# Nanobody designs against a Microlunatus Hpt domain

The target was an Hpt domain-containing protein from Microlunatus, possibly one domain of a longer chain.

Target sequence: MGEHDAMMARFVHDYLELLDHRVSSIRHHLDQRNFMTAHVALLSLESTSVMVGAEELASAAGRLREAVEEGERDEVDDLMADVAGEAERTREQLGEGGTAPRADQPEP

The site lay mostly on helices, with hydrophobic side chains among polar and charged ones. The binder was a 114-residue nanobody, numbered sequentially along its chain rather than by an antibody scheme.

Starting sequence: DVQLQESGGGLVQAGGSLRLSCAASGSNGDFLVAGWWRQAPGKEREFVARIFRNKFEGLADSVKGRFTISIDSAENTLALQMNRLKPEDTAVYYCFALQDNPYWGQGTQVTVSS

Co-folded model of the target and the binder:
Amino acid sequence: MGEHDAMMARFVHDYLELLDHRVSSIRHHLDQRNFMTAHVALLSLESTSVMVGAEELASAAGRLREAVEEGERDEVDDLMADVAGEAERTREQLGEGGTAPRADQPEP
Amino acid sequence: DVQLQESGGGLVQAGGSLRLSCAASGSNGDFLVAGWWRQAPGKEREFVARIFRNKFEGLADSVKGRFTISIDSAENTLALQMNRLKPEDTAVYYCFALQDNPYWGQGTQVTVSS
């Protein structure tokens, strides 16, 4: 019996429910050149991705955050595409662990 | 209802120092990350510094070695110590903080005279 495991499963579920919105919000603010707001949204995505163990997405969010901090505007579109791609992979990887039961396996 | 209030801005001669503070009111939680952006006249806003709750910090290249960022989690206050100020540091400085939601200050003016 693990209250920690139940709390983590709830956190992962909530993270996945918001993921598409978070990515879309970041893209929107970057498109509007609202870099201050995009920066904080990226900090949030990076931090929560670390908490759920989404290492590749956390890394992609961190690289885009750094580009925003450094004023590297030319790289933003490519780095945003990386974030979106890693978010899709993260949703697939983590959603698998918390959904339908697997088919029975034969015993020896 | 969280509000951020900057203080410590003002007029200072080049080479001088100022300490900006950013205090949160209406909050019972700690910052996850906080920091500063600034906007000089006629320029786009630019990043200055941020600090995570675990004290991992990042500063813009233009202020490294001159500015220090710190957070007092017991009082939910953020500070920016600004040393060896230059006229190009003249700007409105905005604090931000992330708890459960993002929050922004209204800005404080720093003017560095030559």

All structures were computed, and every change in binding reflects a model's assessment of the interface rather than a measurement. Each design was built from and compared with the parent, meaning the best design up to that point.

## CDR2 and the neighbouring loops

The first design combined Phe56Trp/Leu98Val. In the binder, Phe56 of CDR2 had no steady contact, while Leu98 of CDR3 rested against target Val40, Leu43 and Ser44. Predicted affinity following the pair turned out higher, and this became the parent. Trp56 grazed target Glu46 and Arg65, and Val98 kept Val40 and Ser44 but no longer reached Leu43. A compact side chain may have fitted the helix better, though neither replacement was tested alone.

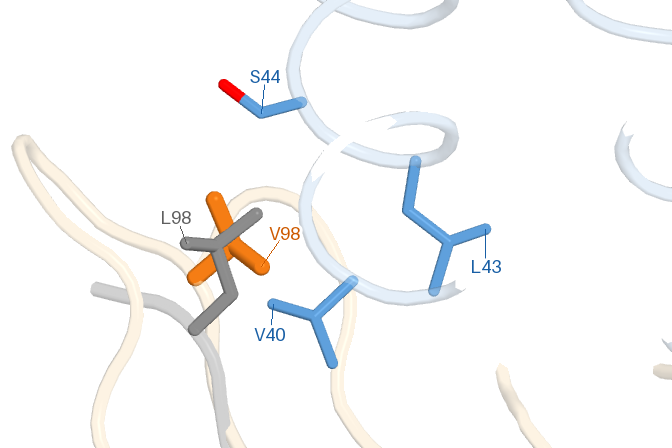
Leu98Val beside target Val40, Leu43 and Ser44, with the old side chain gray, the new one orange and target residues blue. Dashes in these pictures mark polar contacts in a single prediction; the text counts only contacts that most of the models share.

Arg50Lys changed a CDR2 residue that formed a salt bridge with target Glu69 while lying near the like-charged Arg65. What it produced in the model was much weaker binding. Lys50 retained both relationships, but binder Phe52 lost target Leu43, and binder Asp100 gained a backbone hydrogen bond to target Arg22. Charge alone was apparently insufficient; arginine's reach and flat guanidinium group may have mattered.

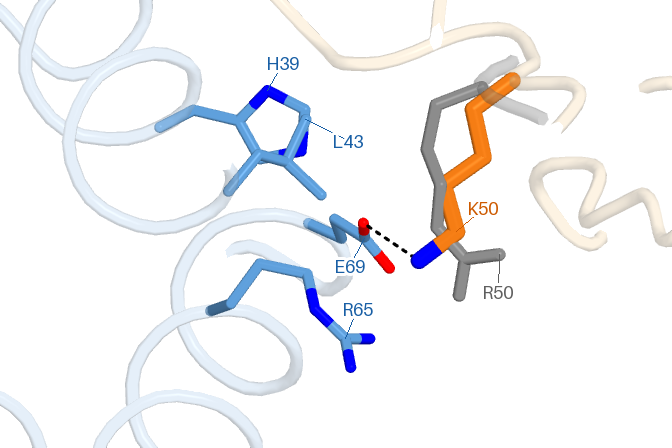
Arg50Lys with target His39, Leu43, Arg65 and Glu69.

Leu32Phe/Arg50Lys altered both the Glu69 partner and a CDR1 leucine that lay against target Ser47. Predicted affinity showed a steep decline from the parent. The nanobody took a different pose, with Phe32 against target Phe11, Asp14, Tyr15, Leu18, Arg22 and Thr48, and Lys50 only brushing Leu43 and Ser47. Since Lys50 had been costly alone, this said little about Phe32.

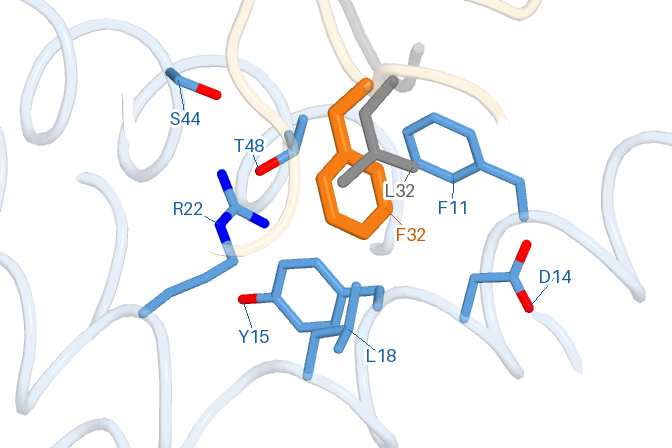
Leu32Phe with target Phe11, Asp14, Tyr15, Leu18, Arg22, Ser44 and Thr48, the old binder overlaid on the new pose.

## CDR3 and the surface around target Val40

Leu32Phe/Phe96Ile/Pro102Met replaced the Ser47 contact and two CDR3 residues: Phe96, which covered target His39, Val40 and Leu43, and Pro102, which touched Val40. The combination was expected to weaken the complex greatly. The pose shifted, bringing Phe32 to target Met36 and His39, Ile96 to Glu70, and Met102 to Phe35, Val68, Gly71 and Arg73. Binder Trp104 also lost Val40, suggesting that the hydrophobic cluster around it had come apart.

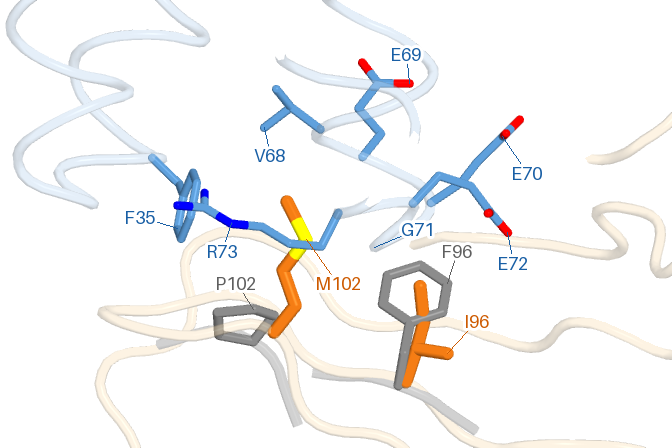
Pro102Met and Phe96Ile with target Phe35 and Val68 through Arg73, the old binder overlaid on the new pose.

Phe96Ile/Val98Gln exchanged the ring over His39, Val40 and Leu43 and the valine against Val40 and Ser44. Computed affinity came out far lower. The model could not place the binder reliably, so there were no new contacts to interpret. Removing a ring and adding a polar amide plausibly both disfavored this largely nonpolar patch.

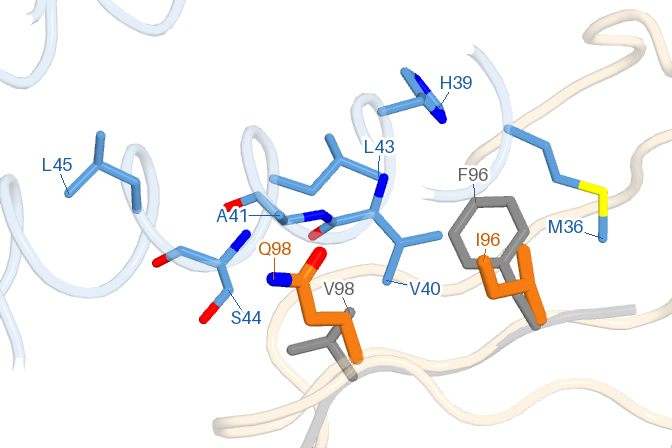
Phe96Ile and Val98Gln near target Met36, His39, Val40, Leu43 and Ser44, the variant overlaid on the parent's pose.

Leu32Met/Phe52Leu/Pro102Tyr involved all three loops, at residues that had touched target Ser47, Leu43 and Val40, respectively. The result was much weaker predicted binding, again without a dependable pose. Tyrosine may have crowded the proline's place, or leucine covered Leu43 less well, but the effects could not be separated.

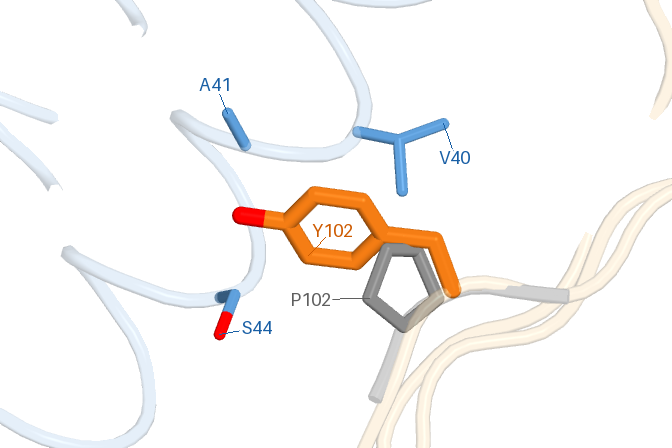
Pro102Tyr beside target Val40, Ala41 and Ser44.

## The flank from target Leu43 to Glu69

Trp56Ser replaced the CDR2 ring that skimmed target Glu46 and Arg65. Modelled affinity improved on the parent, and Ser56 was carried forward. Serine made no steady contact, but binder Phe52 now leaned against Arg65. Removing bulk at this charged edge may have let Phe52 settle, and the tryptophan had evidently been dispensable.

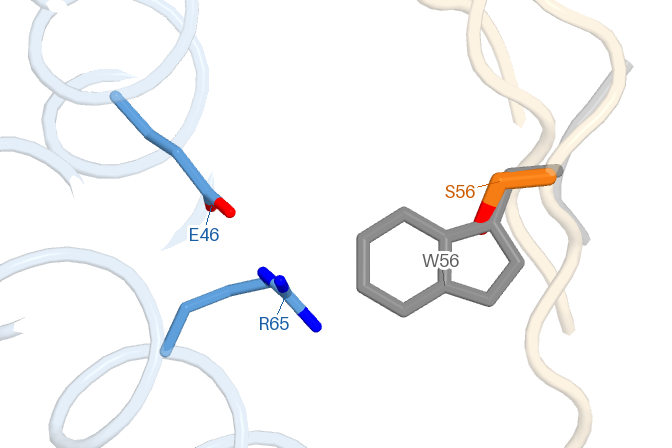
Trp56Ser with target Glu46 and Arg65.

Leu32Glu/Val33Asp/Val98Tyr changed residues that, in the new parent, met target Ser47, Leu43 and Ser44, respectively. These replacements were predicted to destabilize the complex severely. Glu32 had no steady partner, Asp33 stayed against Leu43 and hydrogen-bonded to Ser47, Tyr98 touched Val40 and Ser44, and binder Phe52 gained Glu46. Stripping water from a carboxylate beside Leu43 may have cost more than the added contacts returned.

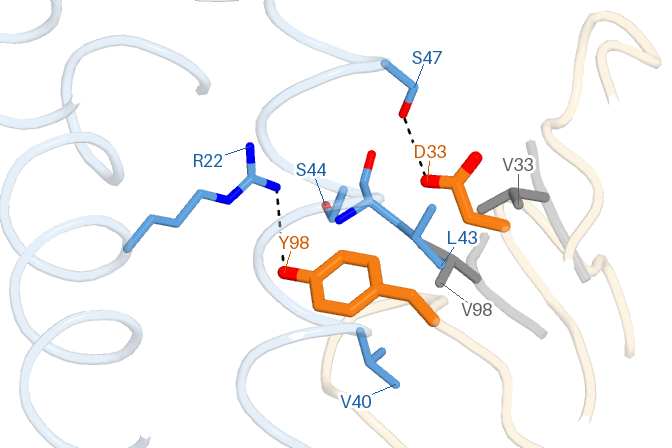
Val98Tyr and Val33Asp with target Arg22, Val40, Leu43, Ser44 and Ser47.

Arg50Ala/Phe52Val/Val98Pro removed the bridge to Glu69, the ring against Leu43 and Arg65, and the valine at Ser44. Predicted affinity turned out far lower, and no trustworthy arrangement emerged. Shortening both CDR2 side chains probably left this flank unsupported, while proline may have distorted CDR3.

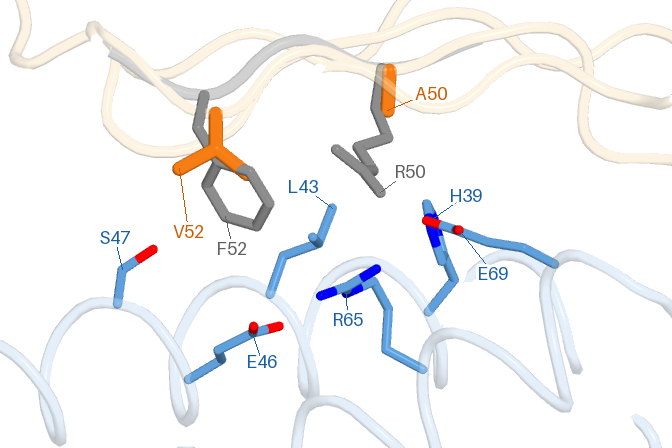
Phe52Val and Arg50Ala near target His39, Leu43, Glu46, Ser47, Arg65 and Glu69, the variant overlaid on the parent's pose.

Leu32Val/Arg50Glu/Pro102Glu altered the contacts with target Ser47, Glu69 and Val40. In the model, this produced much weaker binding. The pose moved, Val32 only just reached Ser47, and binder Phe52 lost Arg65. Glu102 touched Val40 and hydrogen-bonded to Ser44, but Glu50 now sat near Glu69. Turning a salt bridge into a repulsion was a likely contributor.

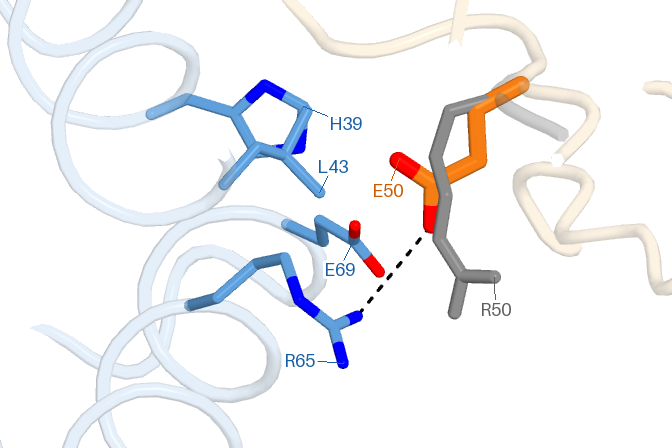
Arg50Glu with target His39, Leu43, Arg65 and Glu69.

Leu32Phe/Phe52Tyr/Gln99Gly changed the leucine at Ser47, the ring at Leu43 and Arg65, and a CDR3 glutamine with no steady partner. Computed affinity rose above the parent's, and all three replacements were kept. Phe32 spanned Leu43 and Ser47, Tyr52 held Leu43 but not Arg65, and Gly99 remained out of contact. Binder Arg50 added packing against Glu69, and Val98 traded Ser44 for Val40. Fuller coverage of Leu43 may have helped, although no single replacement could be credited.

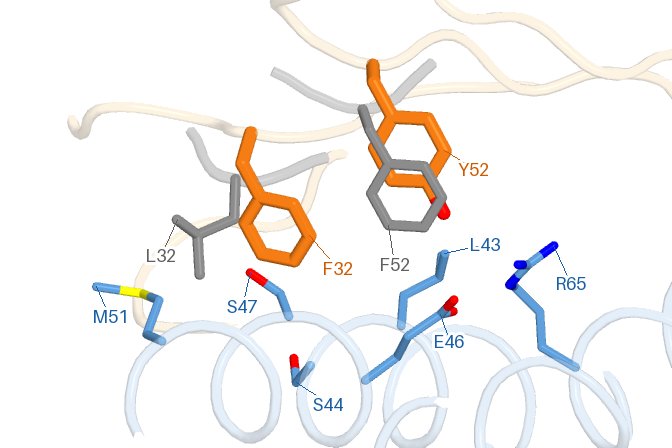
Phe52Tyr and Leu32Phe with target Leu43, Ser44, Glu46, Ser47, Met51 and Arg65.

## The helix bearing target His39, Val40 and Leu43

Phe32Leu/Phe96Met removed two rings, one over Leu43 and Ser47 and the other over His39, Val40 and Leu43. The pair was expected to weaken the complex sharply. Leu32 merely grazed Ser47, Met96 kept Val40 and Leu43 but lost His39, and binder Val98 regained Ser44. Flexible methionine seemed a poor substitute for a flat ring, though Leu32 may have shared the cost.

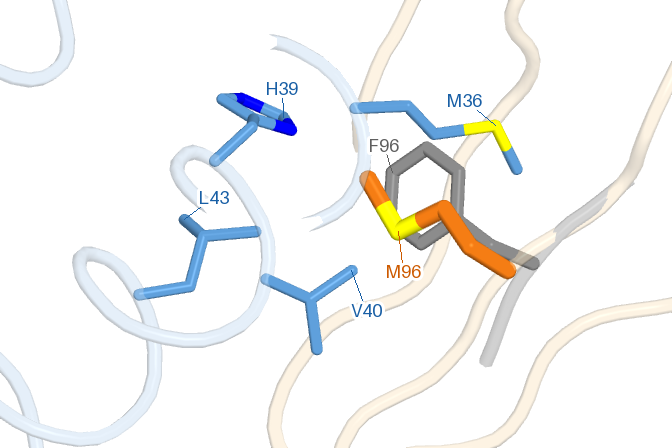
Phe96Met with target Met36, His39, Val40 and Leu43.

Phe32Leu/Phe96Thr/Pro102Ala took away the same rings along with the proline on Val40. Predicted affinity was far lower. Leu32 again made only glancing contact with Ser47, Ala102 retained Val40, and Val98 picked up Ser44. Thr96 met Met36 and Val40, apparently too short to cover His39 and Leu43.

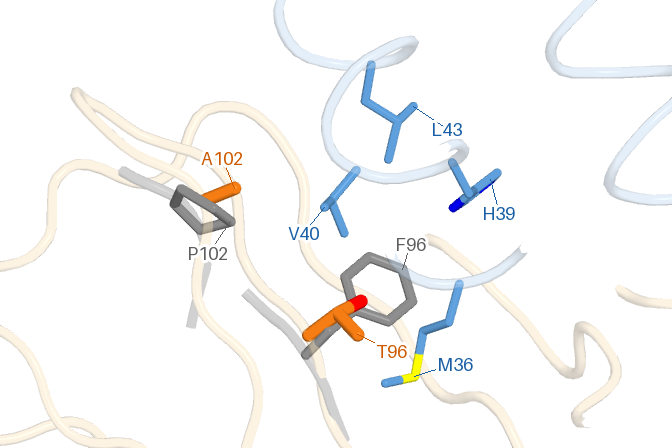
Phe96Thr and Pro102Ala with target Met36, His39, Val40 and Leu43.

Phe96Leu changed only the ring over His39, Val40 and Leu43. What it produced was much weaker modelled binding. Leu96 touched Met36 and Val40, and binder Phe32 lost Leu43. New hydrogen bonds from binder Tyr52 to target Glu46 and Arg65 did not compensate, nor did Val98 reaching Ser44. This isolated position 96: hydrophobicity alone was insufficient, probably because the ring's breadth was needed to span His39 and Leu43.

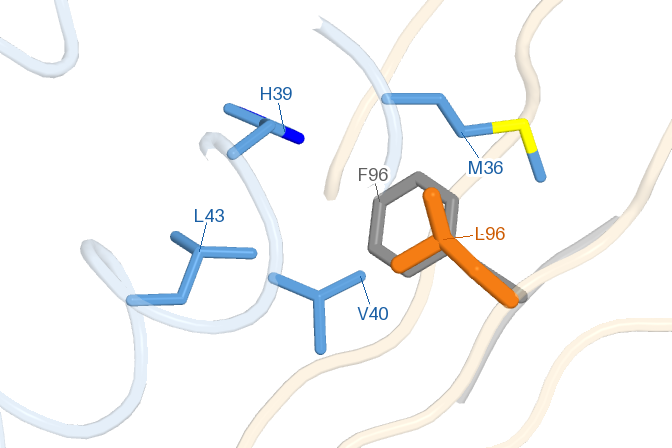
Phe96Leu with target Met36, His39, Val40 and Leu43.

## CDR1 and its surroundings

Asn28Ile/Glu57Thr changed a CDR1 and a CDR2 residue, neither in steady contact with the target. Predicted affinity showed no real departure from the parent, which was retained. Both new side chains also stayed out of contact, which probably explained the indifference.

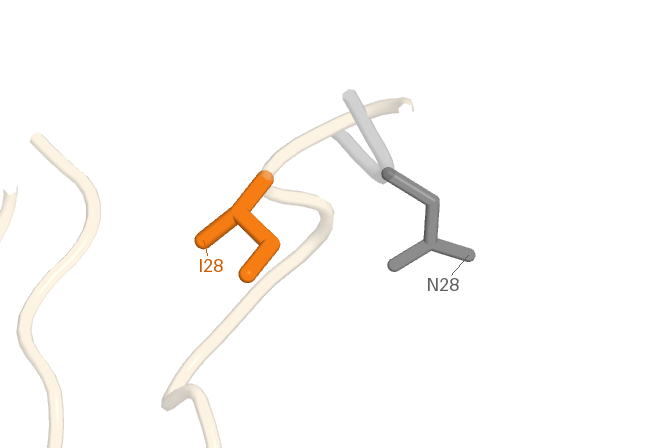
Asn28Ile, with no target residue near enough to draw.

Val33Trp/Pro102Val replaced the small residues against target Leu43 and Val40. The pair was expected to weaken the complex greatly, and the model found no convincing placement. Tryptophan may have been too bulky for the space beside Leu43, though losing the proline could also have contributed.

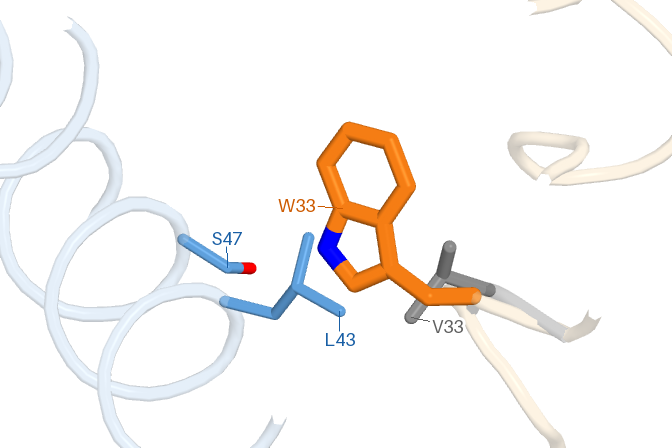
Val33Trp near target Leu43 and Ser47, the variant overlaid on the parent's pose.

## The complex and the target's preferences

The best design was the one that introduced Leu32Phe/Phe52Tyr/Gln99Gly, and it also carried Phe56Ser/Leu98Val relative to the start. Its predicted binding was far better than the starting design's, with a confidently modelled interface.

Final sequence: DVQLQESGGGLVQAGGSLRLSCAASGSNGDFFVAGWWRQAPGKEREFVARIYRNKSEGLADSVKGRFTISIDSAENTLALQMNRLKPEDTAVYYCFAVGDNPYWGQGTQVTVSS

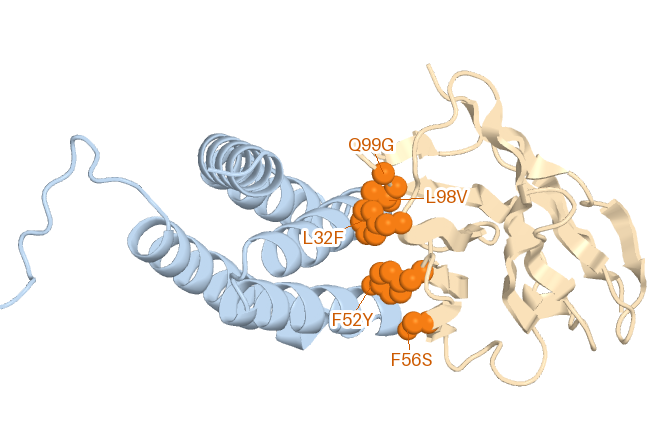
The whole final complex, with the target pale blue, the binder pale orange and side chains differing from the start as orange spheres.

The predictions favored a largely hydrophobic cover over target His39, Val40 and Leu43, centred on binder Phe96, with Arg50 paired to target Glu69. Even conservative single replacements at those two positions were costly. Around them, the best design placed aromatic Phe32 and Tyr52 and compact Val33 against Leu43, and compact Val98 and Pro102 against Val40, although that evidence came from combined replacements. At position 56, small, polar serine was preferred to tryptophan.

The binder's framework, never varied, supplied the rest. Trp37, Arg45, Phe47, Tyr94 and Trp104 covered the surface around target Met36 and His39, Trp37 hydrogen-bonded to His39, and Glu44 formed a salt bridge with target Arg33.

The predictions argued against losing the ring at 96 or the arginine at 50 and, less cleanly, against putting acids or very bulky side chains at the small hydrophobic contacts. Extra hydrogen bonds did not rescue designs that disturbed this arrangement.